Scientist: The target is a Maf-like protein from commelinids.

Target sequence: MADAIMSRMNISDYQKEGDEPTLLITSDIVVVHEGIIREKPSSKEEALQFLKGYSGGHVSTVGGVVVTNLTTGKKLGSLDKAEVYFHDIPDEIIENLIVEGVVFRVAGGLLLEHPLVLPFVEAVVGSSDSVMGLSKDLANKLIHEALLA

Starting minibinder: QRSSLFRSPFRARLVDEDGRTSPPGLLYLGPDPAFAPPGAVPIGPAEDADSFAFLLKVIRADDDRLRARLMPFRDPDDLDRPSREYDIILDLDR

Predicted structure:
């Protein structure tokens, strides 16, 4: 992602000589369930399959984060993993999520901050920041290291 | 802490036009600002909640704080204009 963005960007629009640096921060999040990557659900049936599979079980997220210093071109990146464990999720909750439709816009149909989902999260194992994108500690570390380079 | 359960790049303080700072809060980039956790500041929406990009233009860096301008892209494939700019303070040592 970072290289594609940089190839289309006019860096001089965002970085003048003599200024403090500008950082480009990019992230991609992947949902993995039972060893299979779960993309955005393509149908009601697929969303139902995903959400029922999480009920009383767990799902993993893998986030790739890259910080690019636009002055130096240096890139620092890392992977961050988390596992989310769920209580049993009632069928009526799963149906309501599908009818609402936001689950079709997120990988694995997984939107932990959703008010219908959050009460059924039993535990998060790993860096809790990484489940929702950037880990706080990882992002701060990468930003700090990018500025020292 | 439950901040990482939400689509958020990190916690930061916002700086207003008068130079006043907010308490630290989540900056939320989820698919719909209505899902921002309590106390969070929506800085999106992001077109794709699973893939996001933003610029962080450093204004001033101290030992334990970074003052910066945050410029999220609504769509990583459309770089003509960031959707909005935010003046922020980021704590680096915690």
């Amino acid at each position: 992602m970072a290289d594609a963005i940089m190839s289309r960007m006019n860096i001089s629009d965002y970085q003048k000589e003599g200024d403090e640096p500008t950082l480009l921060i990019t992230s991609d999040i992947v949902v993995v369930h039972e060893g299979i990557i779960r993309e955005k659900p393509s149908s009601k049936e697929e969303a139902l399959q995903f959400l029922k599979g999480y009920s009383g079980g767990h799902v993993s997220t893998v986030g790739g984060v890259v910080v690019t210093n636009l002055t130096t071109g240096k890139k620092l990146g890392s992977l961050d993993k988390a596992e989310v464990y769920f209580h049993d999720i009632p069928d009526e909750i799963i149906e309501n999520l599908i009818v609402e439709g936001v689950v079709f816009r997120v990988a694995g149909g997984l939107l932990l901050e959703h008010p219908l989902v959050l009460p059924f999260v039993e535990a998060v194992v790993g860096s809790s920041d990484s489940v929702m994108g950037l880990s706080k500690d990882l992002a701060n570390k990468l930003i700090h290291e990018a500025l020292l380079a | 802490q439950r901040s990482s359960l939400f689509r958020s790049p990190f916690r930061a303080r916002l700086v207003d036009e008068d130079g006043r700072t907010s308490p630290p809060g989540l900056l939320y980039l989820g698919p719909d600002p209505a899902f921002a956790p309590p106390g969070a500041v929506p800085i999106g929406p992001a077109e794709d909640a699973d893939s996001f990009a933003f610029l962080l233009k450093v204004i001033r860096a101290d030992d334990d704080r970074l003052r910066a301008r945050l410029m999220p892209f609504r769509d990583p494939d459309d770089l003509d204009r960031p959707s909005r700019e935010y003046d922020i303070i980021l704590d680096l040592d915690r």

Colleague: All structures and outcomes here are computed predictions, not measurements.

Scientist: What does Phe10→Leu + Phe54→Gln + Lys57→Arg do to the binder? Phe10 has no lasting target contact, Phe54 pairs backbones with target Ile25 and rests against it, and Lys57 grazes target Asp19, Pro21 and Thr22.

Colleague: Predicted affinity decreases sharply, and no reliable complex emerges. Polar glutamine may suit the greasy Ile25 poorly, but the substitutions cannot be separated.

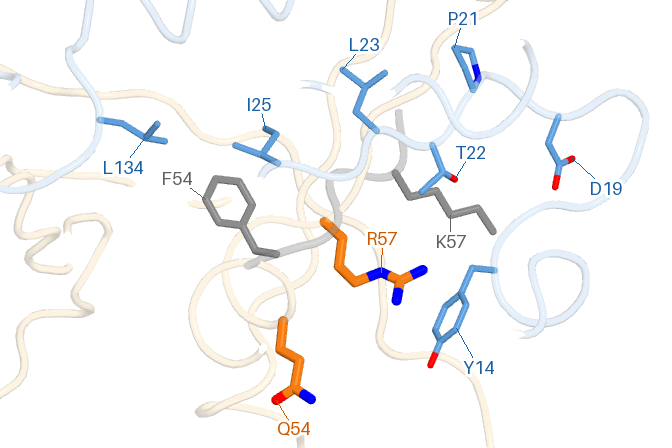
Lys57→Arg and Phe54→Gln are overlaid on the parent's pose near target Thr22 and Ile25, with old side chains gray, new ones orange and target residues blue. Here and below, any dashes link polar atoms that lie close in one sampled model; the text follows the consensus of the predictions, so the two can differ.

Scientist: And Pro31→Gln + Leu90→Glu + Leu92→Met? Pro31 lies against target Val102 and Leu111, its backbone hydrogen-bonding to Arg105. Both leucines brush target Asn140, and Leu90 also Ile143.

Colleague: This is predicted to bind far worse. The binder repositions, and none of the new residues holds a contact. Losing proline's rigidity and nonpolar contact could contribute.

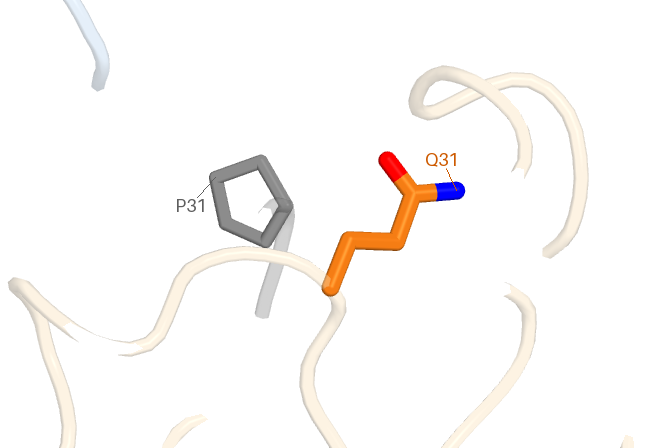
Pro31→Gln is shown in the variant's pose, with no target residue close enough to draw.

Scientist: What about Phe52→Met + Lys57→Phe + Asp77→Asn? Phe52 pairs backbones with target Ser27, Lys57 skims the Pro21 region, and Asp77 forms a salt bridge with target Arg8.

Colleague: The combination is predicted to be very harmful. Asparagine lacks the charge for that bridge, but without a trustworthy pose the cause stays open.

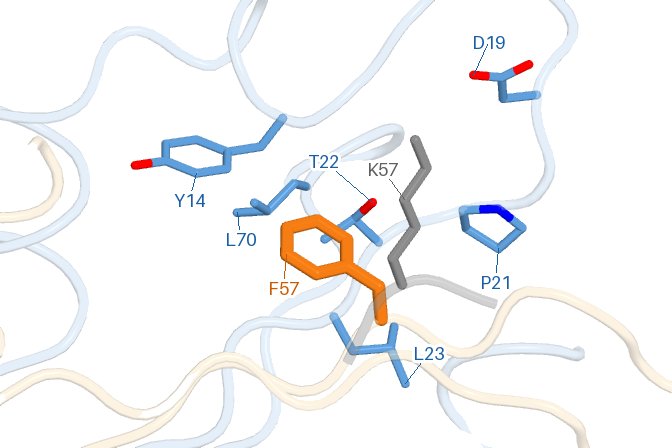
Lys57→Phe is overlaid on the parent's pose near target Tyr14, Pro21 and Thr22.

Scientist: Take Arg7→Gln + Asp32→Glu + Leu79→Ala. Arg7 hydrogen-bonds to the target's Leu110 backbone and touches Leu111, Asp32 has no regular partner, and Leu79 meets target Ile5 and Arg8.

Colleague: Predicted affinity is about unchanged, so the parent sequence stays. In an altered pose, Gln7 and Ala79 lose their contacts, while the longer Glu32 reaches target Val102 and forms a salt bridge with Arg105. Gains may offset losses.

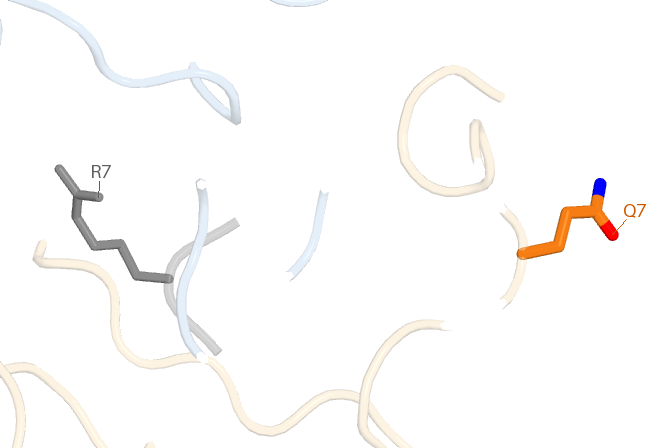
Arg7→Gln is shown in the variant's pose, with no target residue within drawing range.

Scientist: How does Ser4→Gly + Ser51→Ile + Lys57→Ser fare? Ser4 holds no contact, Ser51 hydrogen-bonds to target Asp28, and Lys57 has only its glancing contacts.

Colleague: It is predicted to be harmless, though not worth keeping. Ile51 trades the hydrogen bond for nonpolar contact with target Met1, while Gly4 and Ser57 engage little. These side chains seem dispensable here.

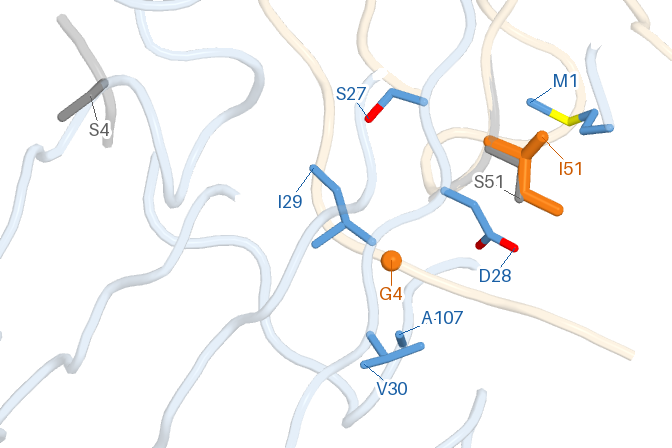
Ser4→Gly and Ser51→Ile appear near target Met1, Asp28 and Ile29.

Scientist: Consider Arg20→Asn + Phe35→Arg + Val58→Leu. Arg20 has no target partner. Phe35 covers target Val102, Leu111, His114 and Pro115, and Val58 meets target Glu20, Pro21 and Leu147.

Colleague: Predicted affinity decreases. Arg35 gains a salt bridge with target Glu100 but leaves Val102 and Leu111, and Leu58 loses target Leu147. The charge pair may not repay the lost hydrophobic contact.

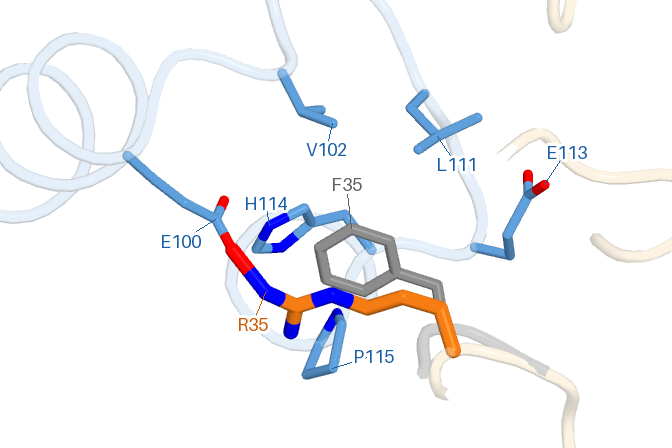
Phe35→Arg is shown with target Glu100, Leu111, His114 and Pro115.

Scientist: And Arg7→Gln + Pro31→Glu + Lys57→Arg? Arg7 and Pro31 both touch target Leu111, among other partners, while Lys57 is peripheral.

Colleague: The variant is predicted to bind worse. Gln7 loses the bond to target Leu110, Glu31 disengages, and Arg57 stays marginal. Gln7 was tolerated in other company, so suspicion leans toward losing the proline.

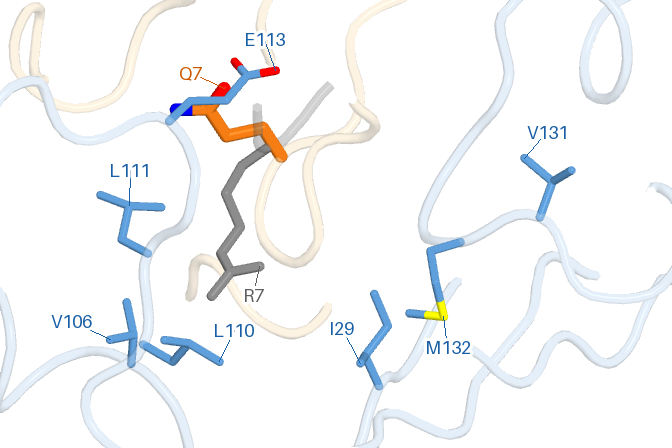
Arg7→Gln is shown near target Leu110, Leu111 and Glu113.

Scientist: What happens with Phe54→Leu + Lys57→Ala + Pro82→Leu? Phe54 sits against target Ile25, Lys57 brushes Thr22 and its neighbours, and Pro82 has no lasting contact.

Colleague: Predicted affinity falls steeply, with no dependable pose. Leucine is still hydrophobic, so position 54 may need a particular shape, although losing Pro82 could also disturb the binder's fold.

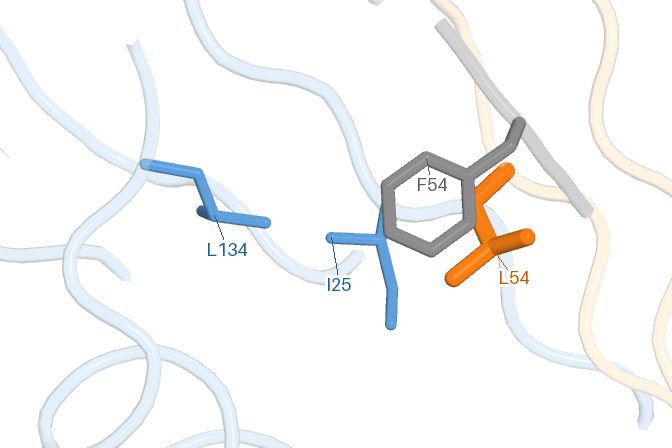
Phe54→Leu is shown beside target Ile25 and Leu134.

Scientist: What of Asp50→Gln + Lys57→Leu + Arg94→Lys? Asp50 pairs backbones with target Ile29, touches Val106 and hydrogen-bonds to the Ala107 backbone. Lys57 makes little contact, and Arg94 nothing steady.

Colleague: These are predicted to be harmful together. The binder moves, Gln50 turns to target Lys40 and Arg105, and Leu57 meets target Tyr14 and Thr22. Backbone pairing at binder positions 50 and 52 disappears, perhaps outweighing the new contacts.

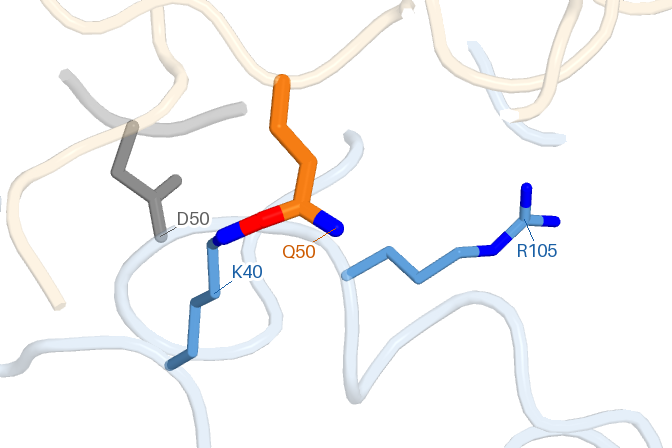
Asp50→Gln is shown in the variant's pose with target Lys40 and Arg105.

Scientist: How about Phe6→Ile + Asp32→Phe + Phe52→Ile? Phe6 leans on target Glu113, Asp32 is unengaged, and Phe52 pairs with target Ser27.

Colleague: Predicted affinity increases, and this becomes the parent sequence. In a rearranged pose, Phe32 lies against target Val102, Arg105, Val106 and Leu111, and Ile6 finds target Leu134, though Ile52 only grazes Ser27. Binder Arg7 gains a salt bridge to target Glu113 and backbone pairing with Met132. Covering that largely hydrophobic patch with a ring plausibly helps, but no substitution is isolated.

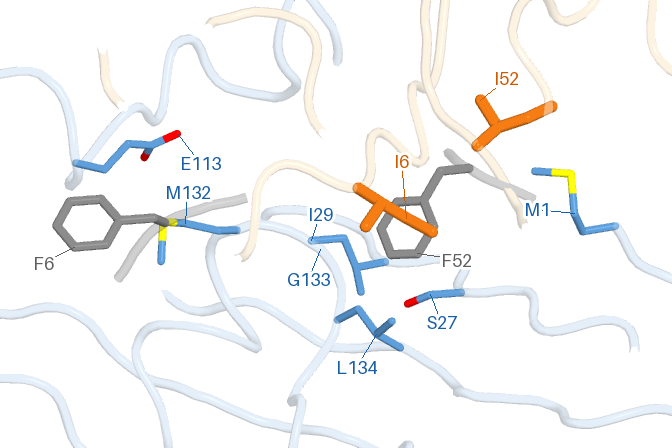
Phe52→Ile and Phe6→Ile appear with target Ser27, Glu113 and Leu134.

Scientist: From that parent, what does Leu5→Glu + Phe32→Ile + Phe54→Leu do? Leu5 brushes target Arg105 and Met132, Phe32 covers the Val102 patch, and Phe54 now touches target Leu134 as well as Ile25.

Colleague: It is predicted to bind much worse. Glu5 stays marginal, Ile32 leaves the patch, and Leu54 keeps only its backbone pairing. Binder Arg7 also loses its hold on target Leu110 and Leu111. Isoleucine may be too short to replace the ring at 32.

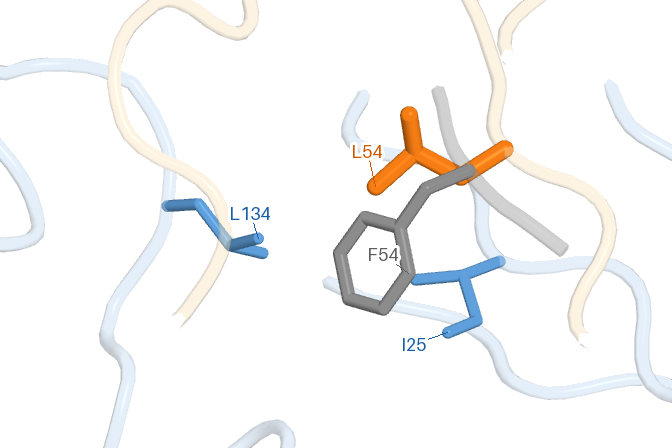
Phe54→Leu is drawn with target Ile25 and Leu134.

Scientist: And Glu47→Phe + Phe54→Leu + Leu56→Tyr? Glu47 skims target Arg105, Phe54 meets Ile25 and Leu134, and Leu56 pairs with target Leu23 while touching Ile25 and Ile143.

Colleague: A large decrease in affinity is predicted. Yet Phe47 reaches target Met1, Leu54 retains Ile25, and Tyr56 keeps its partners, so local contacts explain little. Leu54 recurs in strongly disfavored variants, though never alone.

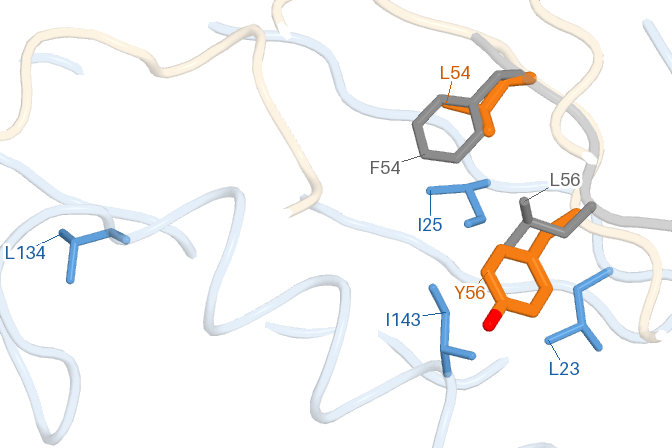
Leu56→Tyr and Phe54→Leu appear with target Leu23, Ile25, Leu134 and Ile143.

Scientist: What about Phe35→Tyr + Ala53→Ile + Asp93→Asn? Phe35 rests on target His114 and Pro115, Ala53 grazes target Ile5 and the Ile25 strand, and Asp93's backbone hydrogen-bonds to target Asn140 and His144.

Colleague: Predicted affinity decreases, even though Tyr35 hydrogen-bonds to target Glu100 and His114, and Ile53 settles against Ile5. Asn93 loses its hydrogen bonds and binder Ile6 leaves target Leu134, which may cancel those gains.

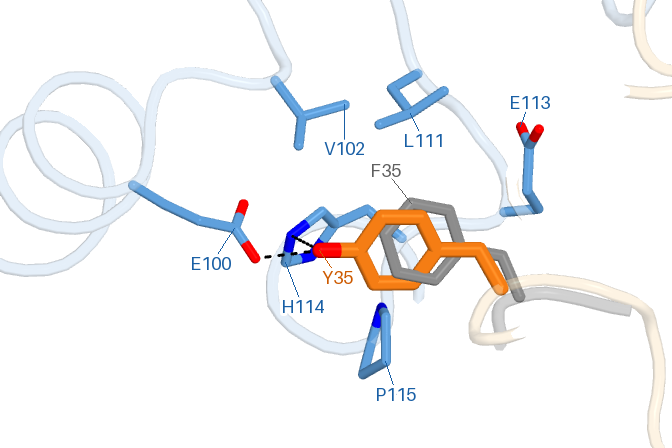
Phe35→Tyr is shown with target Glu100, His114 and Pro115.

Scientist: Consider Gln1→Ser + Leu5→Gln + Phe54→Ile. Gln1 pairs backbones with target Lys40, Leu5 lightly touches Arg105, and Phe54 contacts target Ile25 and Leu134.

Colleague: This is predicted to bind better and becomes the parent sequence. Ser1 merely brushes target Glu39, Gln5 hydrogen-bonds to the target's Arg105 backbone, and Ile54 keeps both pairing and side-chain contact with Ile25. Isoleucine gives up Leu134 just as leucine does, so that loss cannot distinguish them. Its beta-branched shape may suit the strand better, though Gln5 could share the credit.

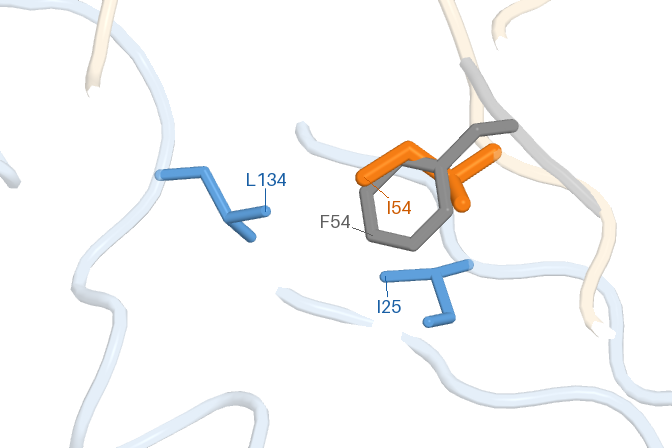
Phe54→Ile is shown beside target Ile25 and Leu134.

Scientist: And Gln5→Phe + Pro31→Arg + Ile54→Phe? Gln5 bonds to the target's Arg105 backbone, Pro31 now only grazes that residue, and Ile54 sits on target Ile25.

Colleague: The set is predicted to be harmful. Phe54 keeps Ile25, but the binder shifts: Phe5's backbone bonds to target Ser128, Arg31 makes only faint contacts, and binder Ile6 and Arg7 lose target Leu134 and Leu110, respectively. Gln5 or Pro31 may help hold these loops in place.

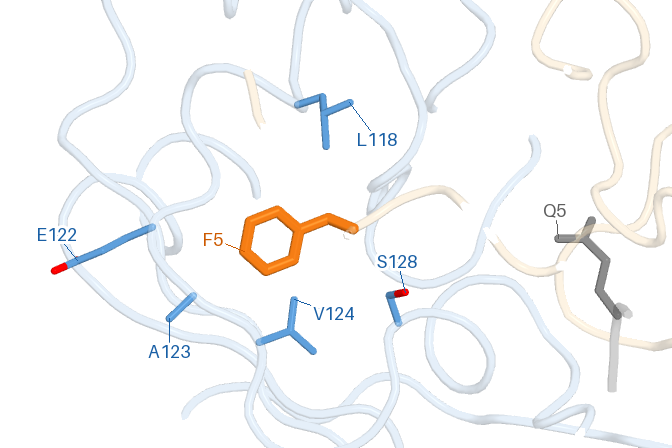
Gln5→Phe is shown in the variant's pose near target Val124 and Ser128.

Scientist: Which design is best overall?

Colleague: The one carrying Gln1→Ser + Leu5→Gln + Phe6→Ile + Asp32→Phe + Phe52→Ile + Phe54→Ile. It is predicted to bind far better than the start, with a confidently modelled interface.

Final sequence: SRSSQIRSPFRARLVDEDGRTSPPGLLYLGPFPAFAPPGAVPIGPAEDADSIAILLKVIRADDDRLRARLMPFRDPDDLDRPSREYDIILDLDR

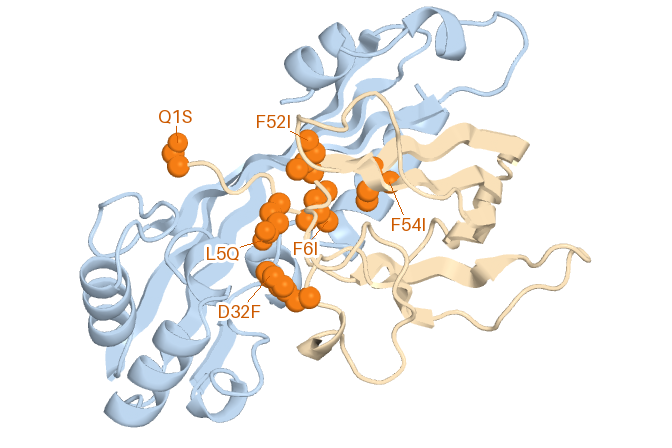
The final complex shows the target in pale blue and the binder in pale orange, with side chains that differ from the start as orange spheres.

Scientist: So what does this target want?

Colleague: The predictions favor a binder strand paired with target Pro21, Leu23 and Ile25, carrying nonpolar Ile54, Leu55, Leu56 and Val58. They favor binder Phe32 and Phe35 over the target surface formed by Val102, Val106, Leu111, His114 and Pro115. In the binder's opening loop, polar Gln5 bonds to the target's Arg105 backbone, nonpolar Ile6 meets Leu134, and the long, positive Arg7 reaches Leu110, Glu113 and Met132.

Variants with leucine or glutamine at binder position 54, or without Pro31 or Phe35, are all predicted to bind worse, so those changes look best avoided, as does shrinking Phe32. Substitutions always come in groups here, so each preference remains an inference.